# Nanobody substitutions against Micromonospora phospholipase C

The target is phospholipase C from Micromonospora, possibly a single domain of it.

Target sequence: MLDVGGDTGALIIYTGRDQHGREIEISRVDQGGAVRTHSAVRERIVRDGVFHSAVYPDLTAGLYTVWWDEETPAGTISVNGGSIAEFTWPTSPSRSA

Starting nanobody, numbered sequentially rather than by an antibody scheme: QVQLVESGGALVQPGGSLRLSCAASGFTVKFSIMRWYRQAPGKEREWVAGILVFLDETKYEDSVKGRFTISRDDARNTVYLQMNSLKPEDTAVYYCAKMKEGDFGEEPAYWGQGTQVTVSS

Co-folded model of the target and the binder:
């Protein structure tokens, strides 16, 4: 068995409080958009303060699509092994850029 | 292969303290959501504490708030439960658990074998 600790990371998607409870889907770019993992935006109370985010533990390193909704991407983010990727939820979908 | 091994359970007097350890292998604790549960004789297993490790976000069942502290050592791939001001009602087998992928699952994916904590005079 390979130790894949260097091949595993996590993702945090920061939002405003207005997104509390929203289920946000992500998928690996190399597997298309059909296989999705989702997480709900929750209020987080930590040493550094209070914020809202969806978190995705135990992610295999790779490039991920963050989905605004079932068909609309919000953006992409690279998850590197051994690190925590951070994505800021946009005000509007990326296709209007 | 995911494996969780609890240790540190003992017999202690009321008001005493114990530190439980959960040594993990087959995954990286730093990027995981970890919880402690306990099961007293004749009762269902109940949640005690949880940690979203990479944010240091901790949550506790009301009956243990202020007495129990969950923590971790990333270099040892280990999660801890510091239990202070122990009461007889804290008597139980304590289990470490790794949560399912994503933040929406309520059921642990993996359990340890448990460690017995007994609080009595």
């Amino acid at each position: 068995m390979l130790d894949v600790g260097g091949d595993t990371g996590a993702l945090i998607i920061y939002t405003g409080r207005d997104q509390h409870g929203r289920e946000i889907e992500i998928s690996r770019v190399d597997q298309g958009g059909a296989v999705r993992t989702h997480s709900a935006v929750r209020e987080r109370i930590v040493r550094d303060g209070v914020f809202h985010s969806a978190v995705y533990p135990d992610l295999t390193a790779g490039l991920y699509t963050v989905w605004w909704d079932e068909e609309t991407p919000a953006g992409t983010i690279s998850v590197n092994g051994g690190s925590i990727a951070e994505f800021t939820w946009p005000t509007s979908p990326s296709r209007s850029a | 292969q995911v494996q969780l091994v609890e240790s540190g359970g003992a017999l202690v007097q009321p008001g005493g303290s114990l530190r439980l350890s959960c040594a993990a292998s087959g995954f990286t604790v730093k990027f995981s959501i970890m919880r402690w549960y306990r099961q007293a004789p004749g009762k269902e297993r109940e949640w005690v504490a949880g940690i979203l490790v990479f944010l240091d976000e901790t949550k506790y069942e009301d009956s243990v708030k202020g007495r129990f502290t969950i923590s971790r050592d990333d270099a040892r791939n280990t999660v801890y439960l510091q239990m202070n001001s122990l009461k007889p009602e804290d008597t139980a087998v304590y289990y470490c658990a790794k949560m399912k992928e994503g933040d929406f699952g309520e059921e642990p994916a993996y359990w340890g074998q448990g460690t017995q904590v007994t609080v009595s005079s």

All structures and outcomes here are computed predictions, and none has been tested by experiment.

## Mutant 1: D103→E

Once D103→E is in the starting sequence, affinity is predicted to stay about the same. In the binder's CDR3, D103 forms salt bridges with target R42 and R44. Glutamate keeps the charge and adds a methylene, but finds no lasting partner on the target. The contacts do not explain why this costs so little. The starting nanobody remains the best design so far.

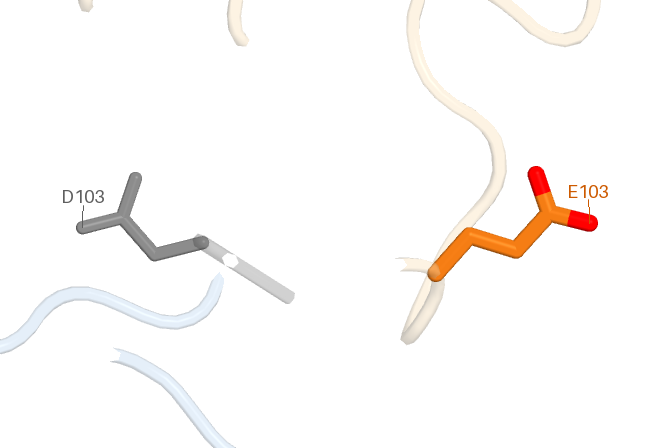
D103→E, with the old binder overlaid on the new pose, the old side chain gray and the new one orange; target residues, blue in close-ups, are too distant to appear here. These views use one predicted model apiece and draw its polar contacts as dashes; some don't hold up in repeat predictions, and the text doesn't count them.

## Mutant 2: S32→L

With S32→L, the binder is expected to grip the target far worse. S32, in CDR1, hydrogen-bonds to target D58, whereas the leucine mutant cannot be placed reliably on the target. Leucine has no hydroxyl, and its nonpolar bulk probably sits badly beside a carboxylate. Serine is kept.

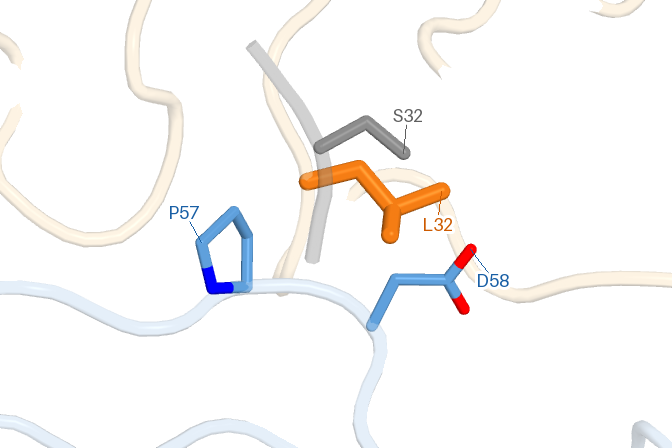
S32→L beside target P57 and D58.

## Mutant 3: F31→V

In our computational screen, F31→V is predicted to strengthen binding. F31, in CDR1, lies against target T8, G9, A10, G82, S83 and I84, and shares a main-chain hydrogen bond with target D58. Valine keeps all of this except the T8 contact.

The pose also shifts. Binder T28 reaches target G82, binder K30 meets target I84, and binder I33 gains a backbone hydrogen bond to target D58. In exchange, binder F54 leaves target I12 and P57, and binder L55 leaves target F51. The smaller side chain may let the rest of CDR1 settle closer to the surface. This mutant becomes the best design so far.

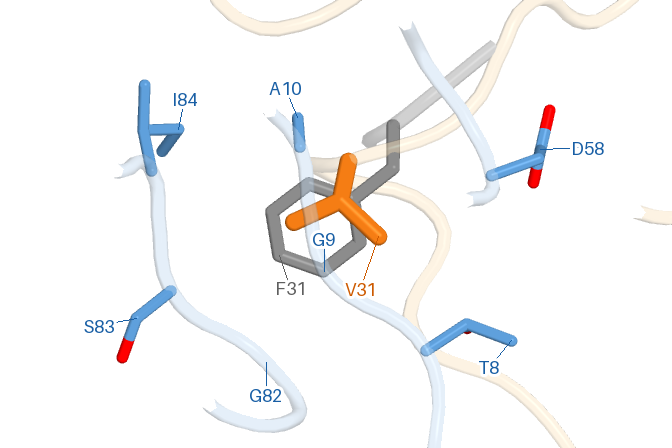
F31→V among target T8, G9, A10, D58, G82, S83 and I84.

## Mutant 4: D103→E

When D103→E is introduced into the best design so far, which now carries V31, predicted binding improves. In this background binder D103 has no stable contact, while E103 forms salt bridges with target R42 and R44. Binder F54 and L55 also pick up target I12, and L55 regains target F51. Binder V31 loses target S83, and binder I33 loses its backbone bond to target D58.

The same substitution is neutral in the starting nanobody, so the extra reach seems useful only after the pose has shifted. E103 is carried forward with V31.

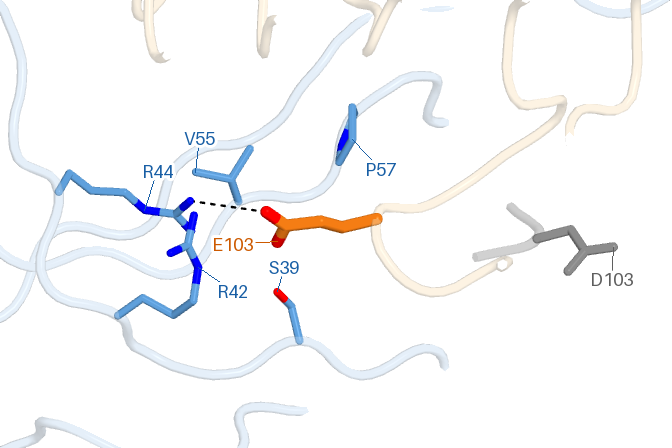
D103→E with target S39, R42, R44, V55 and P57, the old binder overlaid on the new pose.

## Mutant 5: E101→N

Built from the best design so far, the E101→N mutant is modelled as neither stronger nor weaker. Neither side chain at this CDR3 position holds a consistent contact with the target, which probably explains why removing the charge matters little. The substitution is not kept.

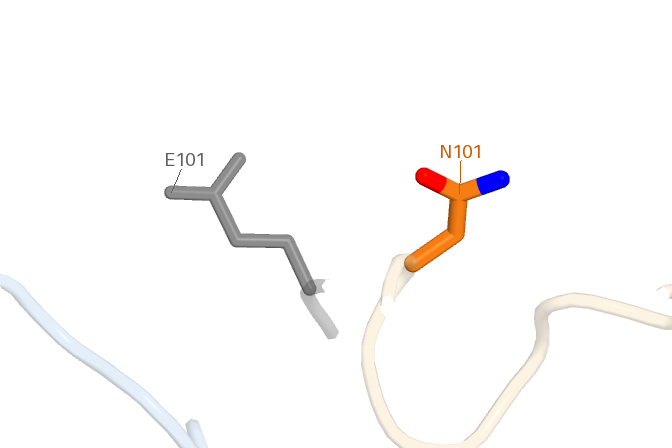
E101→N, with the old binder overlaid on the new pose and no target residue near enough to draw.

## Mutant 6: K30→F

Once K30→F is in the sequence, predicted affinity is much lower. K30, in CDR1, rests against target I84, presumably through the hydrocarbon part of its side chain. The phenylalanine mutant yields no trustworthy binding pose. A rigid ring may not fit where a flexible lysine does, even beside a hydrophobic partner, but there are no new contacts to confirm this. K30 stays.

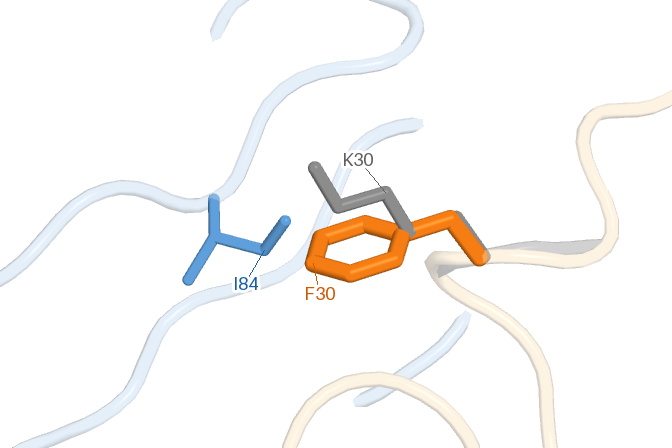
K30→F near target I84, with the mutant overlaid on the earlier design's pose.

## Mutant 7: G26→P

With G26→P, the binder is predicted to hold the target less well. Glycine and proline at this CDR1 position both just graze target V4 and G5, so the contacts do not account for the loss. Proline restricts the backbone and might disturb the loop's shape. Glycine is retained.

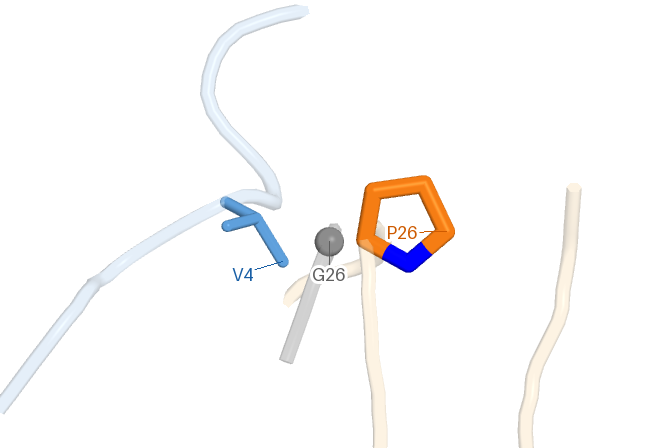
G26→P next to target V4.

## Mutant 8: F54→L

The screen predicts that F54→L weakens binding greatly. The F54 ring, in CDR2, spans a hydrophobic patch made of target A10, I12, V55 and I84. Leucine reaches only I12 and I84 of that patch.

Binder L55 trades target I12 and F51 for R44, and binder E103 loses its salt bridge to that arginine. A backbone bond from binder I33 to target D58 and a contact between binder E101 and target T8 do not compensate. The patch appears to need the breadth of a ring as well as hydrophobicity. F54 stays.

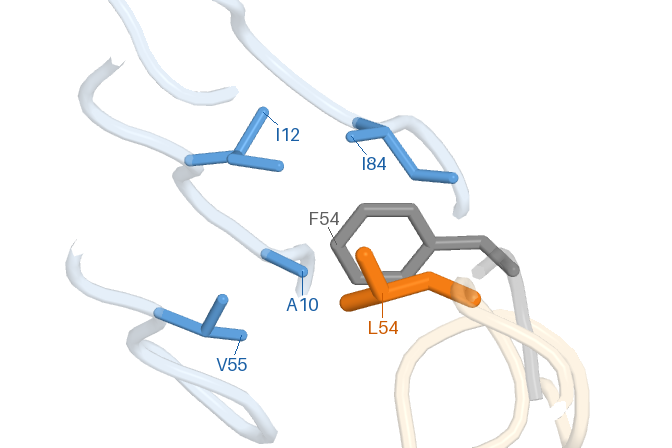
F54→L with target A10, I12, V55 and I84.

## Mutant 9: L52→I

When L52→I enters the best design so far, computed binding improves. Either isomer at this CDR2 position touches target V55, and the differences appear elsewhere. Binder F54 adds target P57, and binder L55 adds target R44 and V55, while binder T28 lets go of target G82. Branching nearer the backbone may seat the neighbouring side chains more snugly on the hydrophobic patch. I52 joins V31 and E103 in the best design so far.

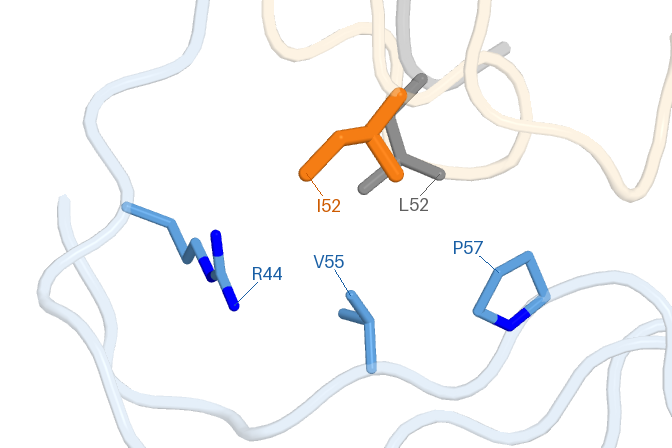
L52→I with target R44, V55 and P57.

## Mutant 10: S32→R

The S32→R mutant, built from the best design so far, is predicted to be much the weaker binder. Arginine lies against target D58 and replaces serine's hydrogen bond with a salt bridge. However, binder K98 loses its own salt bridge to that aspartate, and binder I52 parts from target V55, although binder E103 gains contact with target R42.

The new charge pair thus seems only to displace an existing one. Together with the leucine result, this suggests a site suited to a small polar residue. S32 is kept.

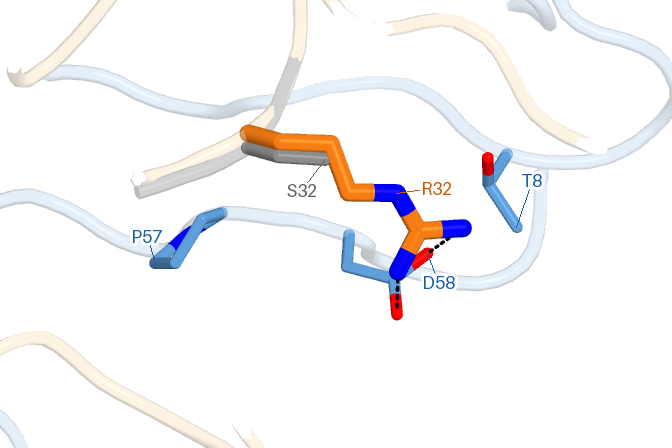
S32→R with target T8, P57 and D58.

## Mutant 11: G102→S

Once G102→S is in place, affinity is expected to be essentially unchanged. Glycine at this CDR3 position only brushes target P57, and serine does the same. There seems to be room for a small side chain, but little for it to gain. The substitution is not carried forward.

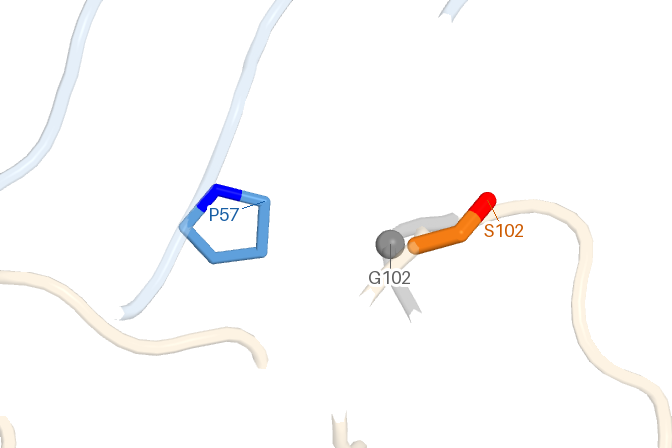
G102→S beside target P57.

## Mutant 12: E57→R

With E57→R, the binder's predicted grip is far worse. Binder E57, in CDR2, lies along target R44 and V46 and forms a salt bridge with R44. With arginine, no dependable pose emerges. Reversing the charge probably turns attraction to target R44 into repulsion. E57 stays.

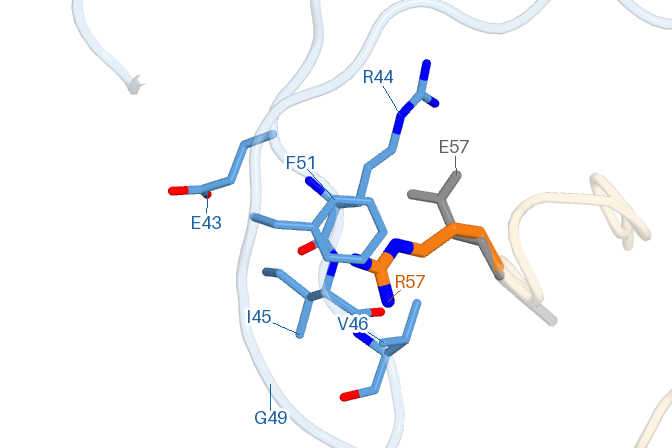
E57→R with target E43, R44, I45, V46, G49 and F51, the mutant overlaid on the earlier design's pose.

## Mutant 13: E57→Y

In the screen, E57→Y is predicted to weaken binding sharply. Tyrosine still lies against target R44 and V46, and binder E103 gains contact with target R42, but the salt bridge from position 57 is gone. Since the packing survives, this mutant and the arginine one together point to negative charge as the important feature. Glutamate is retained.

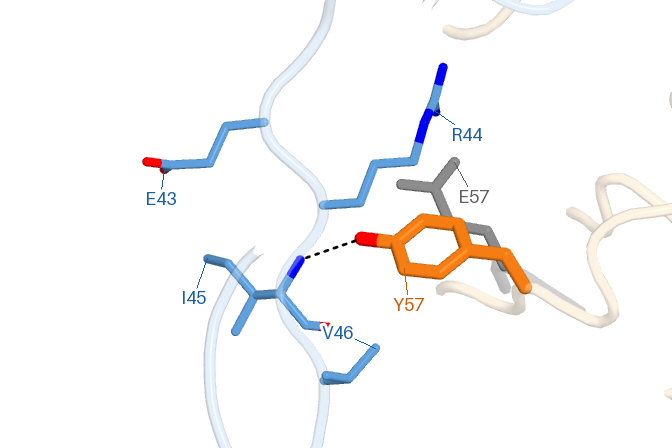
E57→Y with target E43, R44, I45 and V46.

## Mutant 14: E103→Q

When E103→Q is introduced into the best design so far, modelled binding is greatly weakened. Glutamine is about the size of glutamate but neutral. The salt bridges to target R42 and R44 disappear, with no stable contact in their place, and neighbouring binder F104 comes away from target A40 and R42. In this background the charge appears to anchor that stretch of CDR3, although losing the same bridges makes little difference in mutant 1. E103 stays.

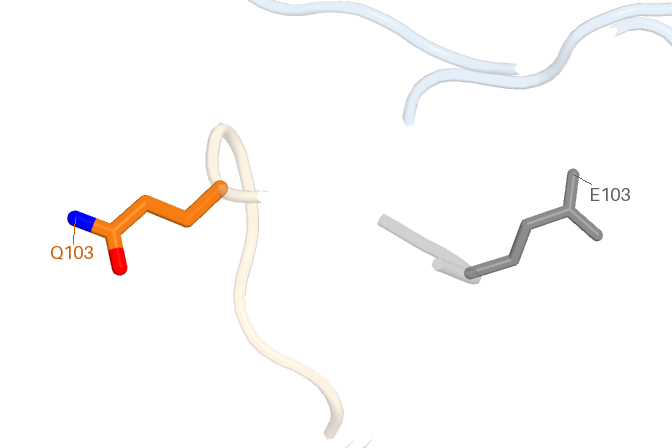
E103→Q, with the old binder overlaid on the new pose and no target residue close enough to show.

## Mutant 15: I33→T

Made from the best design so far, the I33→T mutant is predicted to be a far weaker binder. I33, in CDR1, sits against the ring of target P57, while the smaller, more polar threonine only skims target P57 and D58. Binder I52 also loses target V55, and binder F104 loses target A40 and R42. The nonpolar bulk of isoleucine may therefore help position the other loops too. I33 is kept.

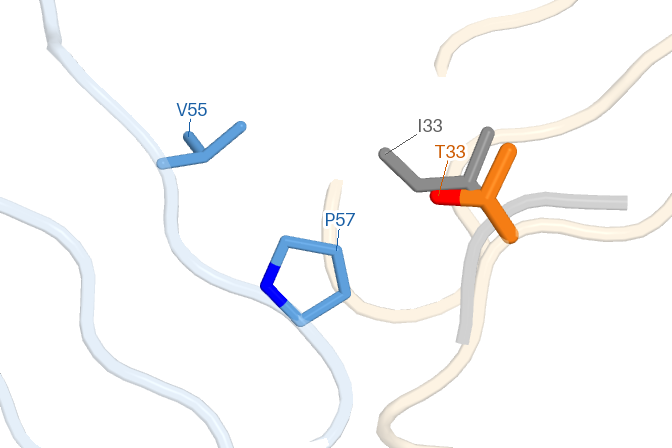
I33→T with target V55 and P57.

## Mutant 16: M99→G

Once M99→G is in the sequence, computed affinity is lower. M99, in CDR3, makes only glancing contact with target D58, and glycine makes none that persists. Binder E101 now meets target D58, and binder G102 forms a main-chain hydrogen bond with target P57. Meanwhile binder I52 loses target V55, binder F104 loses target A40, and binder E103 loses its salt bridge to target R44. Methionine may support a loop shape that flexible glycine cannot hold. M99 stays.

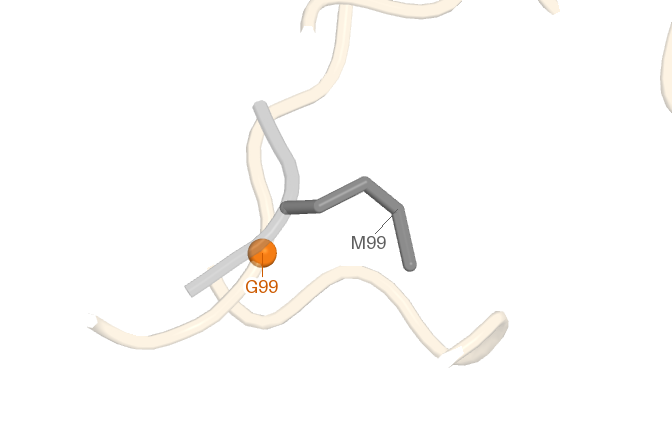
M99→G, with no target residue near enough to draw.

## The resulting design

The best design overall is mutant 9, which carries F31→V/L52→I/D103→E. It is predicted to bind far better than the starting nanobody, and its interface is modelled with confidence.

Final sequence: QVQLVESGGALVQPGGSLRLSCAASGFTVKVSIMRWYRQAPGKEREWVAGIIVFLDETKYEDSVKGRFTISRDDARNTVYLQMNSLKPEDTAVYYCAKMKEGEFGEEPAYWGQGTQVTVSS

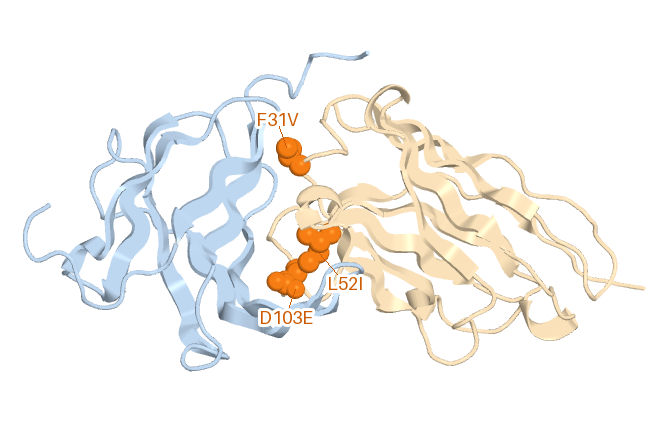
The whole final complex, with the target pale blue, the binder pale orange and the side chains of F31→V/L52→I/D103→E as orange spheres.

## What this target wants from a binder

The predictions favor hydrophobic cover over target A10, I12, V55, P57 and I84. Binder position 54 does better with an aromatic ring than with leucine, and positions 33 and 52 do better with isoleucine than with the alternatives tried. Binder L55, which is not varied here, extends the cover toward target F51.

They also favor acidic side chains facing the target's arginines: binder E57 against R44, and binder E103 against R42 and R44, with binder F104 lying alongside on target S39, A40 and R42. Glutamate's advantage over aspartate at 103 depends on context, appearing with binder V31 but not F31.

Around target D58, the preferred binder residues are a compact valine at 31 that bonds through its backbone, a small hydrogen-bonding serine at 32, and K98 as the salt-bridge partner.

In the binder, the predictions argue against large side chains at 32, phenylalanine at 30, a smaller polar residue at 33, loss of the ring at 54, and loss of negative charge at 57 or 103. Proline at 26 and glycine at 99 are also disfavored despite little direct contact, possibly through loop shape, while the mild substitutions at 101 and 102 leave predicted binding about the same.